Designing a minibinder against a Pneumocystis protein

The binder covers a surface where a helix, a loop and a strand lie together, mixing hydrophobic and charged side chains. This surface belongs to a ribosomal protein/NADH dehydrogenase domain-containing protein from Pneumocystis.

Target sequence, possibly a single domain: MGRYVLPKHIKELRFHLCQISEESKNTRLFIRKAYPILKKNNPYIPVLIREALGVSPMLWVRYEYGKEENLSLEGLSVKECKERVNSLLFGT

Starting binder, 85 residues: MRTFDSVEEAADYIEELARANGVVLDSVDLSGRFAIRDPNGLILLRVGDRNDLEAYLRESARRAPRRPRTYSIEIGDRSYEAVLR

Folding the sequences together gives this model.
């Protein structure tokens, strides 16, 4: 997550998770660390943290013109979440 | 309970409720329990700043086209309602 500014074509981030499940524990830990950094570096991009029944932890990215992509965060460590999210958001 | 005609007016009310309960919506840190349940039962677990709040309300409106829309707002141990027409 670092101090990177998101590409201009990214318009919204949405994290879906279960707040209490053990399955989402690492996702919650990742989000607690990443959210402040994302908002500090990208104050105009909404970052929504939502509970969704029956859904494994996921990140959804909304792009220009309504296009969306998703990334499963299920089973990932905090470090792996950072790596996969950076790859999605910055292409690395 | 208040009734509003726009996302912006509803967001103003919710921000006022947060402030009255000691929650500042322009904070970048996650704090406390502040939850909004939309008409479809989807819960926003974290209302980080005003921009996040407006995005949630607009997304909720897009997903629930029926009017009016009632939102439940929970802040600490208190509960409020907002109706978006």
């Amino acid at each position: 997550m670092g101090r990177y500014v998101l590409p201009k074509h990214i318009k919204e981030l949405r994290f879906h998770l279960c707040q209490i499940s053990e399955e989402s524990k690492n996702t919650r830990l990742f989000i607690r660390k990443a959210y402040p950094i994302l908002k500090k570096n990208n104050p105009y991009i909404p970052v929504l943290i939502r509970e969704a029944l029956g859904v494994s932890p996921m990140l959804w990215v909304r792009y220009e013109y309504g296009k969306e992509e998703n990334l499963s965060l299920e089973g990932l460590s905090v470090k792996e979440c950072k790596e996969r999210v950076n790859s999605l958001l910055f292409g690395t | 309970m208040r009734t509003f005609d726009s996302v912006e007016e509803a967001a103003d009310y919710i921000e006022e409720l947060a402030r009255a309960n000691g929650v500042v919506l322009d904070s970048v840190d996650l704090s406390g329990r502040f939850a909004i349940r939309d008409p479809n039962g989807l819960i926003l677990l974290r209302v980080g700043d005003r921009n996040d709040l407006e995005a949630y309300l607009r997304e909720s409106a897009r997903r629930a086209p029926r009017r009016p829309r009632t939102y439940s707002i929970e802040i600490g141990d208190r509960s409020y309602e907002a109706v978006l027409r």

All structures and outcomes here are computed from models of the complex rather than measured. Each variant is compared with its parent, the best design so far. Residues belong to the binder unless assigned to the target.

1. Should L44R/D52Y be avoided? Strand residue Leu44 only grazes the target, while helical Asp52 forms a salt bridge with target Lys39 and hydrogen bonds to target Tyr35 and the Val47 backbone. Result: Yes, predicted binding drops sharply. No reliable complex emerges. Losing the aspartate's network is a plausible cause, though neither replacement is tested alone.

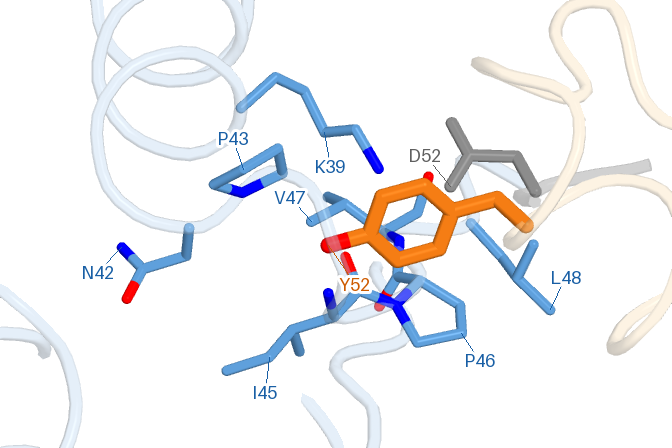
D52Y laid onto the parent's pose, with the old side chain gray, the new one orange, and target residues including Lys39 and Val47 blue. In every panel, a dashed line is a polar contact in that particular model; a bond that most other predictions lack is treated as absent in the text.

2. Does L30P/I43H/R46L/D52K give better affinity than the parent has? Loop residue Leu30 rests against target Tyr35 and Ile49, Ile43 pairs backbones with target Glu51, Arg46 touches target Ile49, and Asp52 holds its polar network. Result: No, predicted affinity is far poorer, and the binder's placement is uncertain. Lys52 might repel target Lys39, but the other replacements could also contribute.

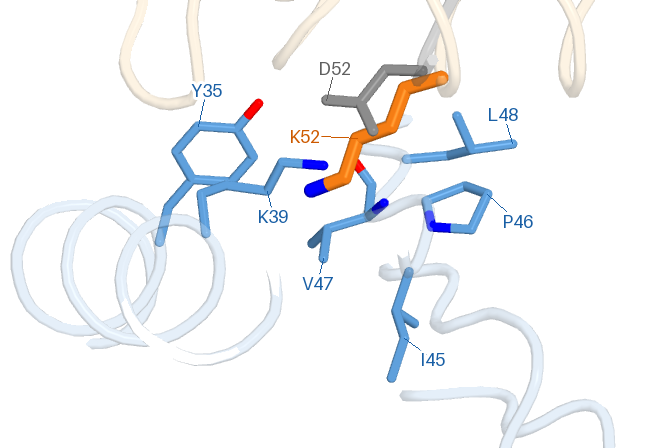
D52K laid onto the parent's pose, near target Tyr35, Lys39 and Val47.

3. Would L44A be expected to raise or lower binding? Leu44 makes only glancing contact with Leu48, Ile49 and Arg50 on the target's strand. Result: Raise it, most likely, and this variant becomes the parent. Ala44 gains a backbone hydrogen bond to target Arg50, and two like-charge pairings disappear: Glu59 with target Glu12, and Arg63 with target Arg50. A smaller side chain may let the strands settle together.

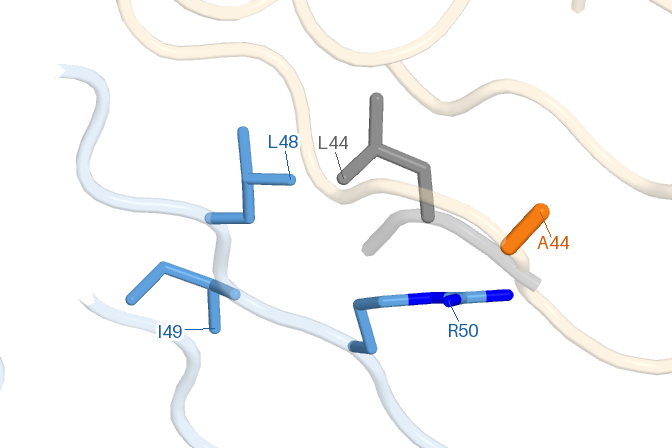
L44A beside target Leu48, Ile49 and Arg50.

4. What consequence does S27G/L42P/I43T/R63E have for binding? In the loops, Ser27 leans on target Lys39, while Leu42 and Ile43 skim the region around target Glu51. Helical Arg63 has no steady partner. Result: Predicted binding becomes stronger, and all four replacements are kept. Thr43 sits against target Arg50 and Ala52, while the others touch lightly and Ala44 loses its bond to that arginine. Glu63 may suit the arginine's positive charge, but its contribution is not isolated.

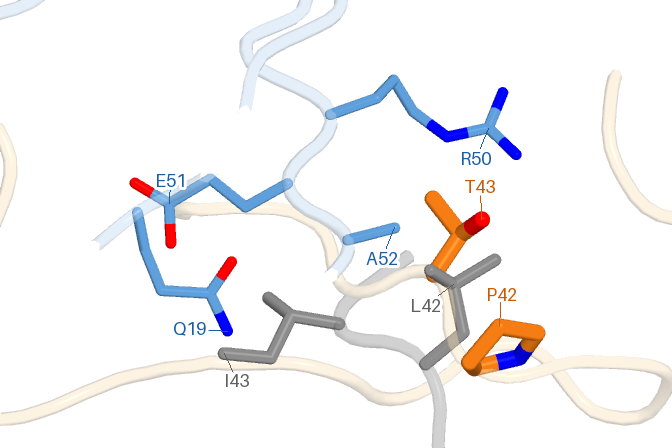
I43T and L42P near target Arg50, Glu51 and Ala52.

5. Should V7A/P39R be avoided? Neither Val7, in the first helix, nor Pro39, in a loop, steadily contacts the target. Result: No, it boosts predicted binding and is carried forward. The new residues also lack steady partners. Elsewhere, Thr43 gains contact with target Glu51 and Asp38 loses a salt bridge to target Arg50, shifts that do not clearly explain the gain.

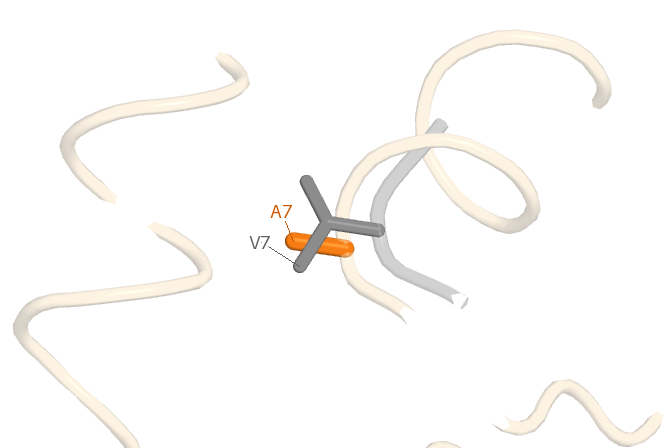
V7A, with no target residue close enough to draw.

6. Does N51S/E59I improve on the parent's affinity? Both sites lie in the second helix. Asn51 hydrogen-bonds to the backbone of target Pro43 and touches target Tyr44, while Glu59 sits near the like charge of target Glu12. Result: No, modelled affinity is poorer. Ser51 bonds to target Lys39 instead, Ile59 makes little contact, and Leu45 and Tyr56 lose their packing against target Arg50. These losses may outweigh any relief from repulsion.

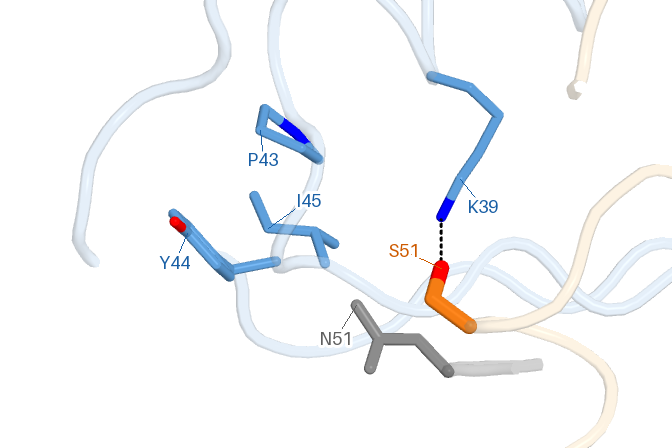
N51S near target Lys39, Pro43 and Tyr44.

7. Would A44T/A55G raise or lower binding? Ala44 now pairs backbones with target Glu51, and helical Ala55 nestles against target Pro46 and Leu48. Result: Lower it greatly, the prediction says. Thr44 keeps the backbone bond, but neighbouring Thr43 loses its packing and Gly55 scarcely reaches the target. Branched threonine may crowd the strand, or glycine may loosen the helix while removing a useful methyl group.

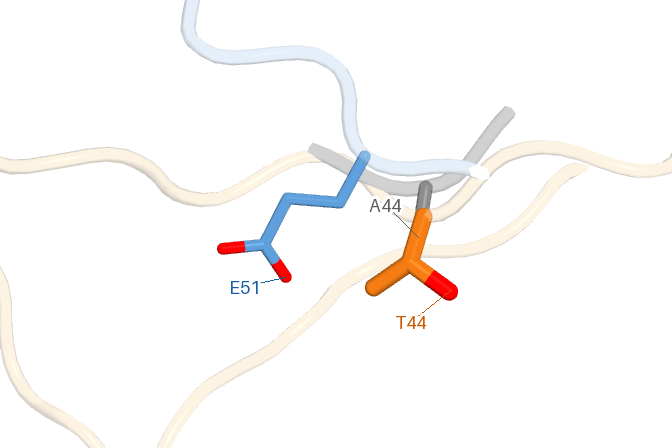
A44T beside target Glu51.

8. What does S31D do to binding? Ser31 lies in a loop, without a steady target contact. Result: Predicted binding is essentially unchanged, so the parent stays. Asp31 forms a salt bridge with target Arg32, while Asn51 loses its packing against target Tyr44. The new charge pair may only just repay the cost of shedding water.

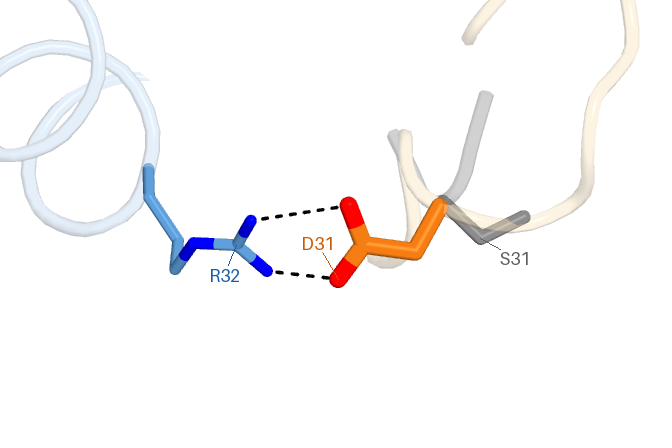
S31D beside target Arg32.

9. Should N51H/E59Q be avoided? Asn51 contacts Pro43 and Tyr44 in the target's loop, and Glu59 lies near target Glu12. Result: Not necessarily; it is predicted to be neutral, and the parent stays. His51 keeps the tyrosine contact without the backbone bond, while Gln59 hydrogen-bonds to target Glu12 and Arg50. A loss at one site may offset a gain at the other.

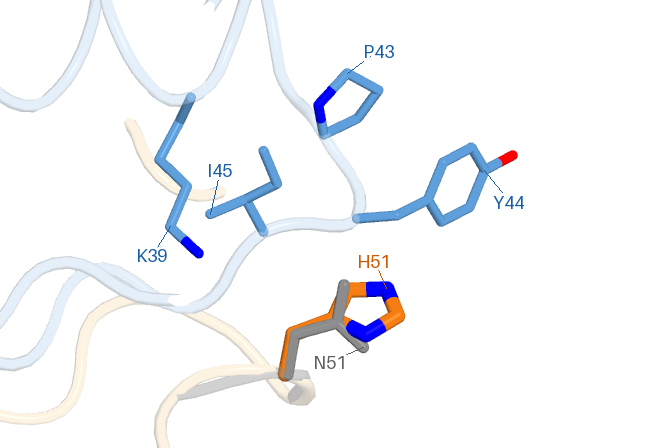
N51H near target Pro43 and Tyr44.

10. Does G41A/S72E give better affinity than the parent has? Gly41, in a loop, and Ser72, in the fourth strand, make no steady contact with the target. Result: Yes, computed affinity is better, and both replacements are kept. Neither new residue engages the target, and Thr43 loses contact with target Glu51, so the contacts leave this gain unexplained.

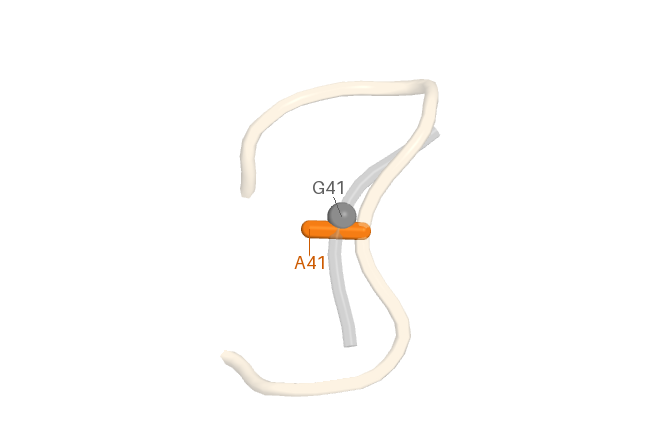
G41A, with no target residue near enough to show.

11. Would V28K be expected to raise or lower binding? Loop residue Val28 brushes Tyr35 and Pro36 on the target's helix. Result: Neither; predicted binding is about the same, and the parent stays. Lys28 only grazes target Pro36, though Asp49 gains contacts with target Tyr35 and Lys39. This peripheral site probably leaves the new charge in water.

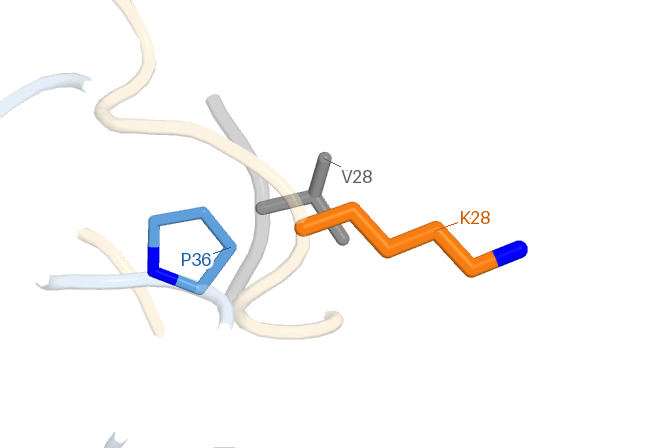
V28K beside target Pro36.

12. What consequence does L30A/L45I/N51R/E63K have? Leu30 touches target Tyr35, strand residue Leu45 lies against target Leu48 and Arg50, and Asn51 skims the target's loop. Glu63 now forms a salt bridge with target Arg50. Result: Predicted binding becomes much weaker. Ala30 and Arg51 both make contacts, but Lys63 has no partner, Ile45 loses target Leu48, and Tyr56 leaves target Arg50. Disruption around that arginine is a likely contributor.

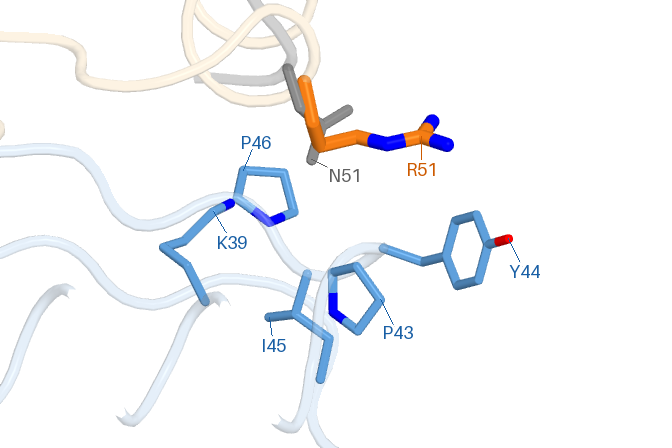
N51R near target Tyr44 and Pro46.

13. Should T43D/L45F/N51W/D52L be avoided? Thr43 hydrogen-bonds to target Arg50, Leu45 covers target Leu48 and Arg50, Asn51 touches lightly, and Asp52 links target Tyr35, Lys39 and Val47. Result: Yes, predicted binding falls steeply, with no dependable pose. Leucine cannot make the aspartate's polar bonds, and the two large aromatic rings may add crowding.

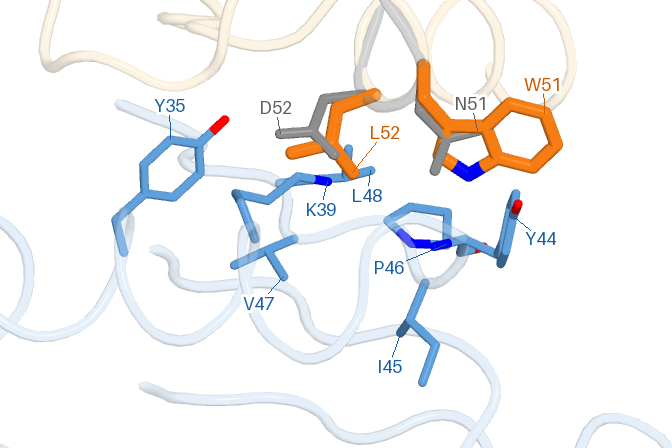
D52L and N51W laid onto the parent's pose, near target Tyr35, Lys39 and Tyr44.

14. Does G27I/D52L improve on the parent's affinity? Gly27 lies just within reach of the target's helix, where Asp52 bonds to target Tyr35 and Lys39. Result: No, expected affinity is far poorer, and no convincing complex forms. Leucine could leave those polar groups without a partner, although added bulk at position 27 may matter too.

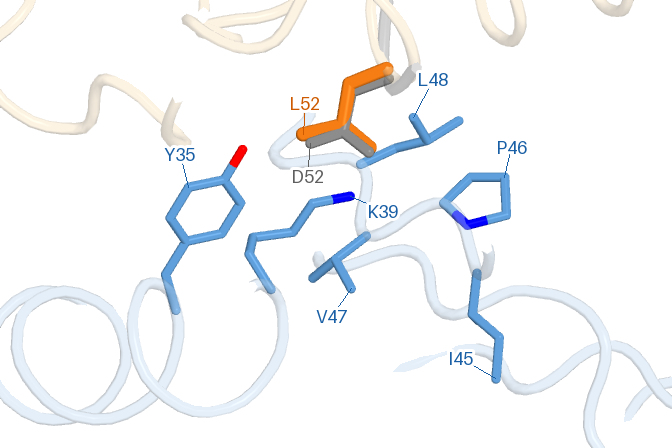
D52L laid onto the parent's pose, near target Tyr35, Lys39 and Val47.

15. Would L45V/Y56K raise or lower binding? Leu45 and helical Tyr56 both press against target Arg50, and Leu45 also meets target Leu48. Result: Lower it, according to the model. Val45 keeps both contacts, but Lys56 merely brushes target Leu48, and Thr43 loses its hydrogen bond. An aromatic ring probably suits the target's arginine better than another positive charge does, though the shorter valine may share the blame.

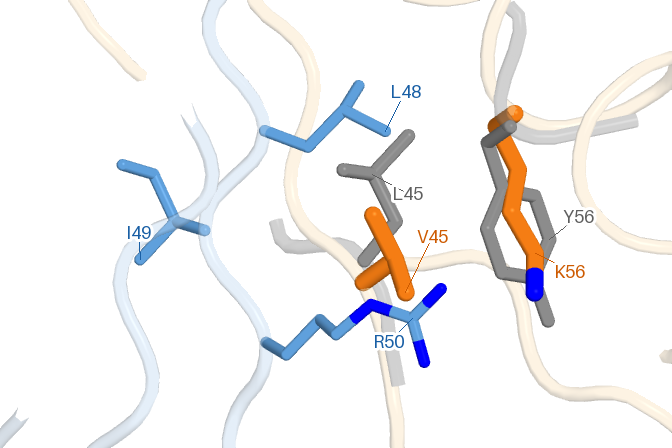
L45V and Y56K beside target Leu48, Ile49 and Arg50.

16. What does L30R/A55T/Y56V/E59L do to binding? Leu30, Ala55 and Tyr56 rest on target Tyr35, Pro46 and Arg50, respectively, and Glu59 forms a salt bridge with target Arg62. Result: Predicted binding becomes much weaker. Thr55 packs against target Pro46 and Leu48, but the other three sites lose those partners. Their combined loss plausibly explains the drop.

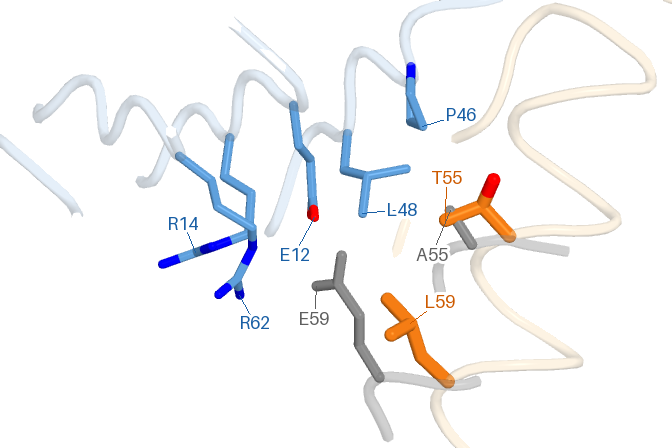
A55T and E59L near target Glu12, Pro46, Leu48 and Arg62.

The best design is variant 10, which carries V7A/S27G/P39R/G41A/L42P/I43T/L44A/R63E/S72E and is predicted to bind far better than the start.

Final sequence: MRTFDSAEEAADYIEELARANGVVLDGVDLSGRFAIRDRNAPTALRVGDRNDLEAYLRESAREAPRRPRTYEIEIGDRSYEAVLR

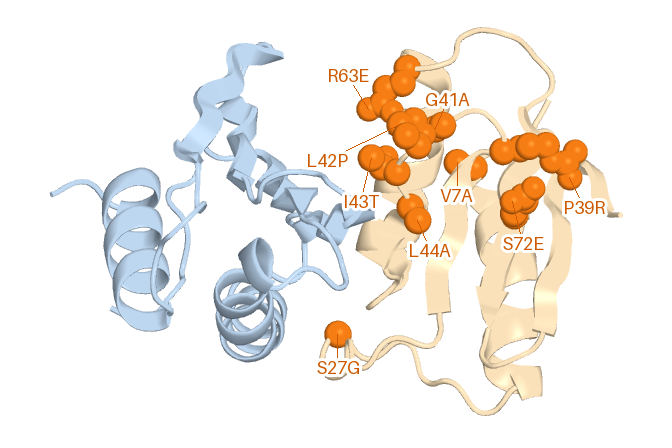
The final complex, with the target pale blue, the binder pale orange, and side chains that differ from the start as orange spheres.

The predictions favor a binder that pairs a strand with the target's, through backbone bonds from Ala44 to target Glu51 and from Arg46 to target Ile49. A small side chain suits position 44, where alanine gives the only gain traced to a single replacement. Aspartate at 52 appears to anchor the helix to target Tyr35, Lys39 and Val47, with Asp49 adding a second salt bridge to the lysine. Every variant lacking Asp52 fares far worse, although each also carries other replacements.

Around target Arg50, the models favor hydrogen-bonding Thr43, aliphatic Leu45, aromatic Tyr56 and acidic Glu63. Leu30 and Ala55 add nonpolar contacts with target Tyr35 and Pro46, and position 59 seems best kept polar.

Judging from the combined replacements, the predictions discourage replacing Asp52, putting lysine at 56 or 63, or making 59 hydrophobic. Adding lysine at 28 or aspartate at 31 brings no predicted gain, even when a new salt bridge forms.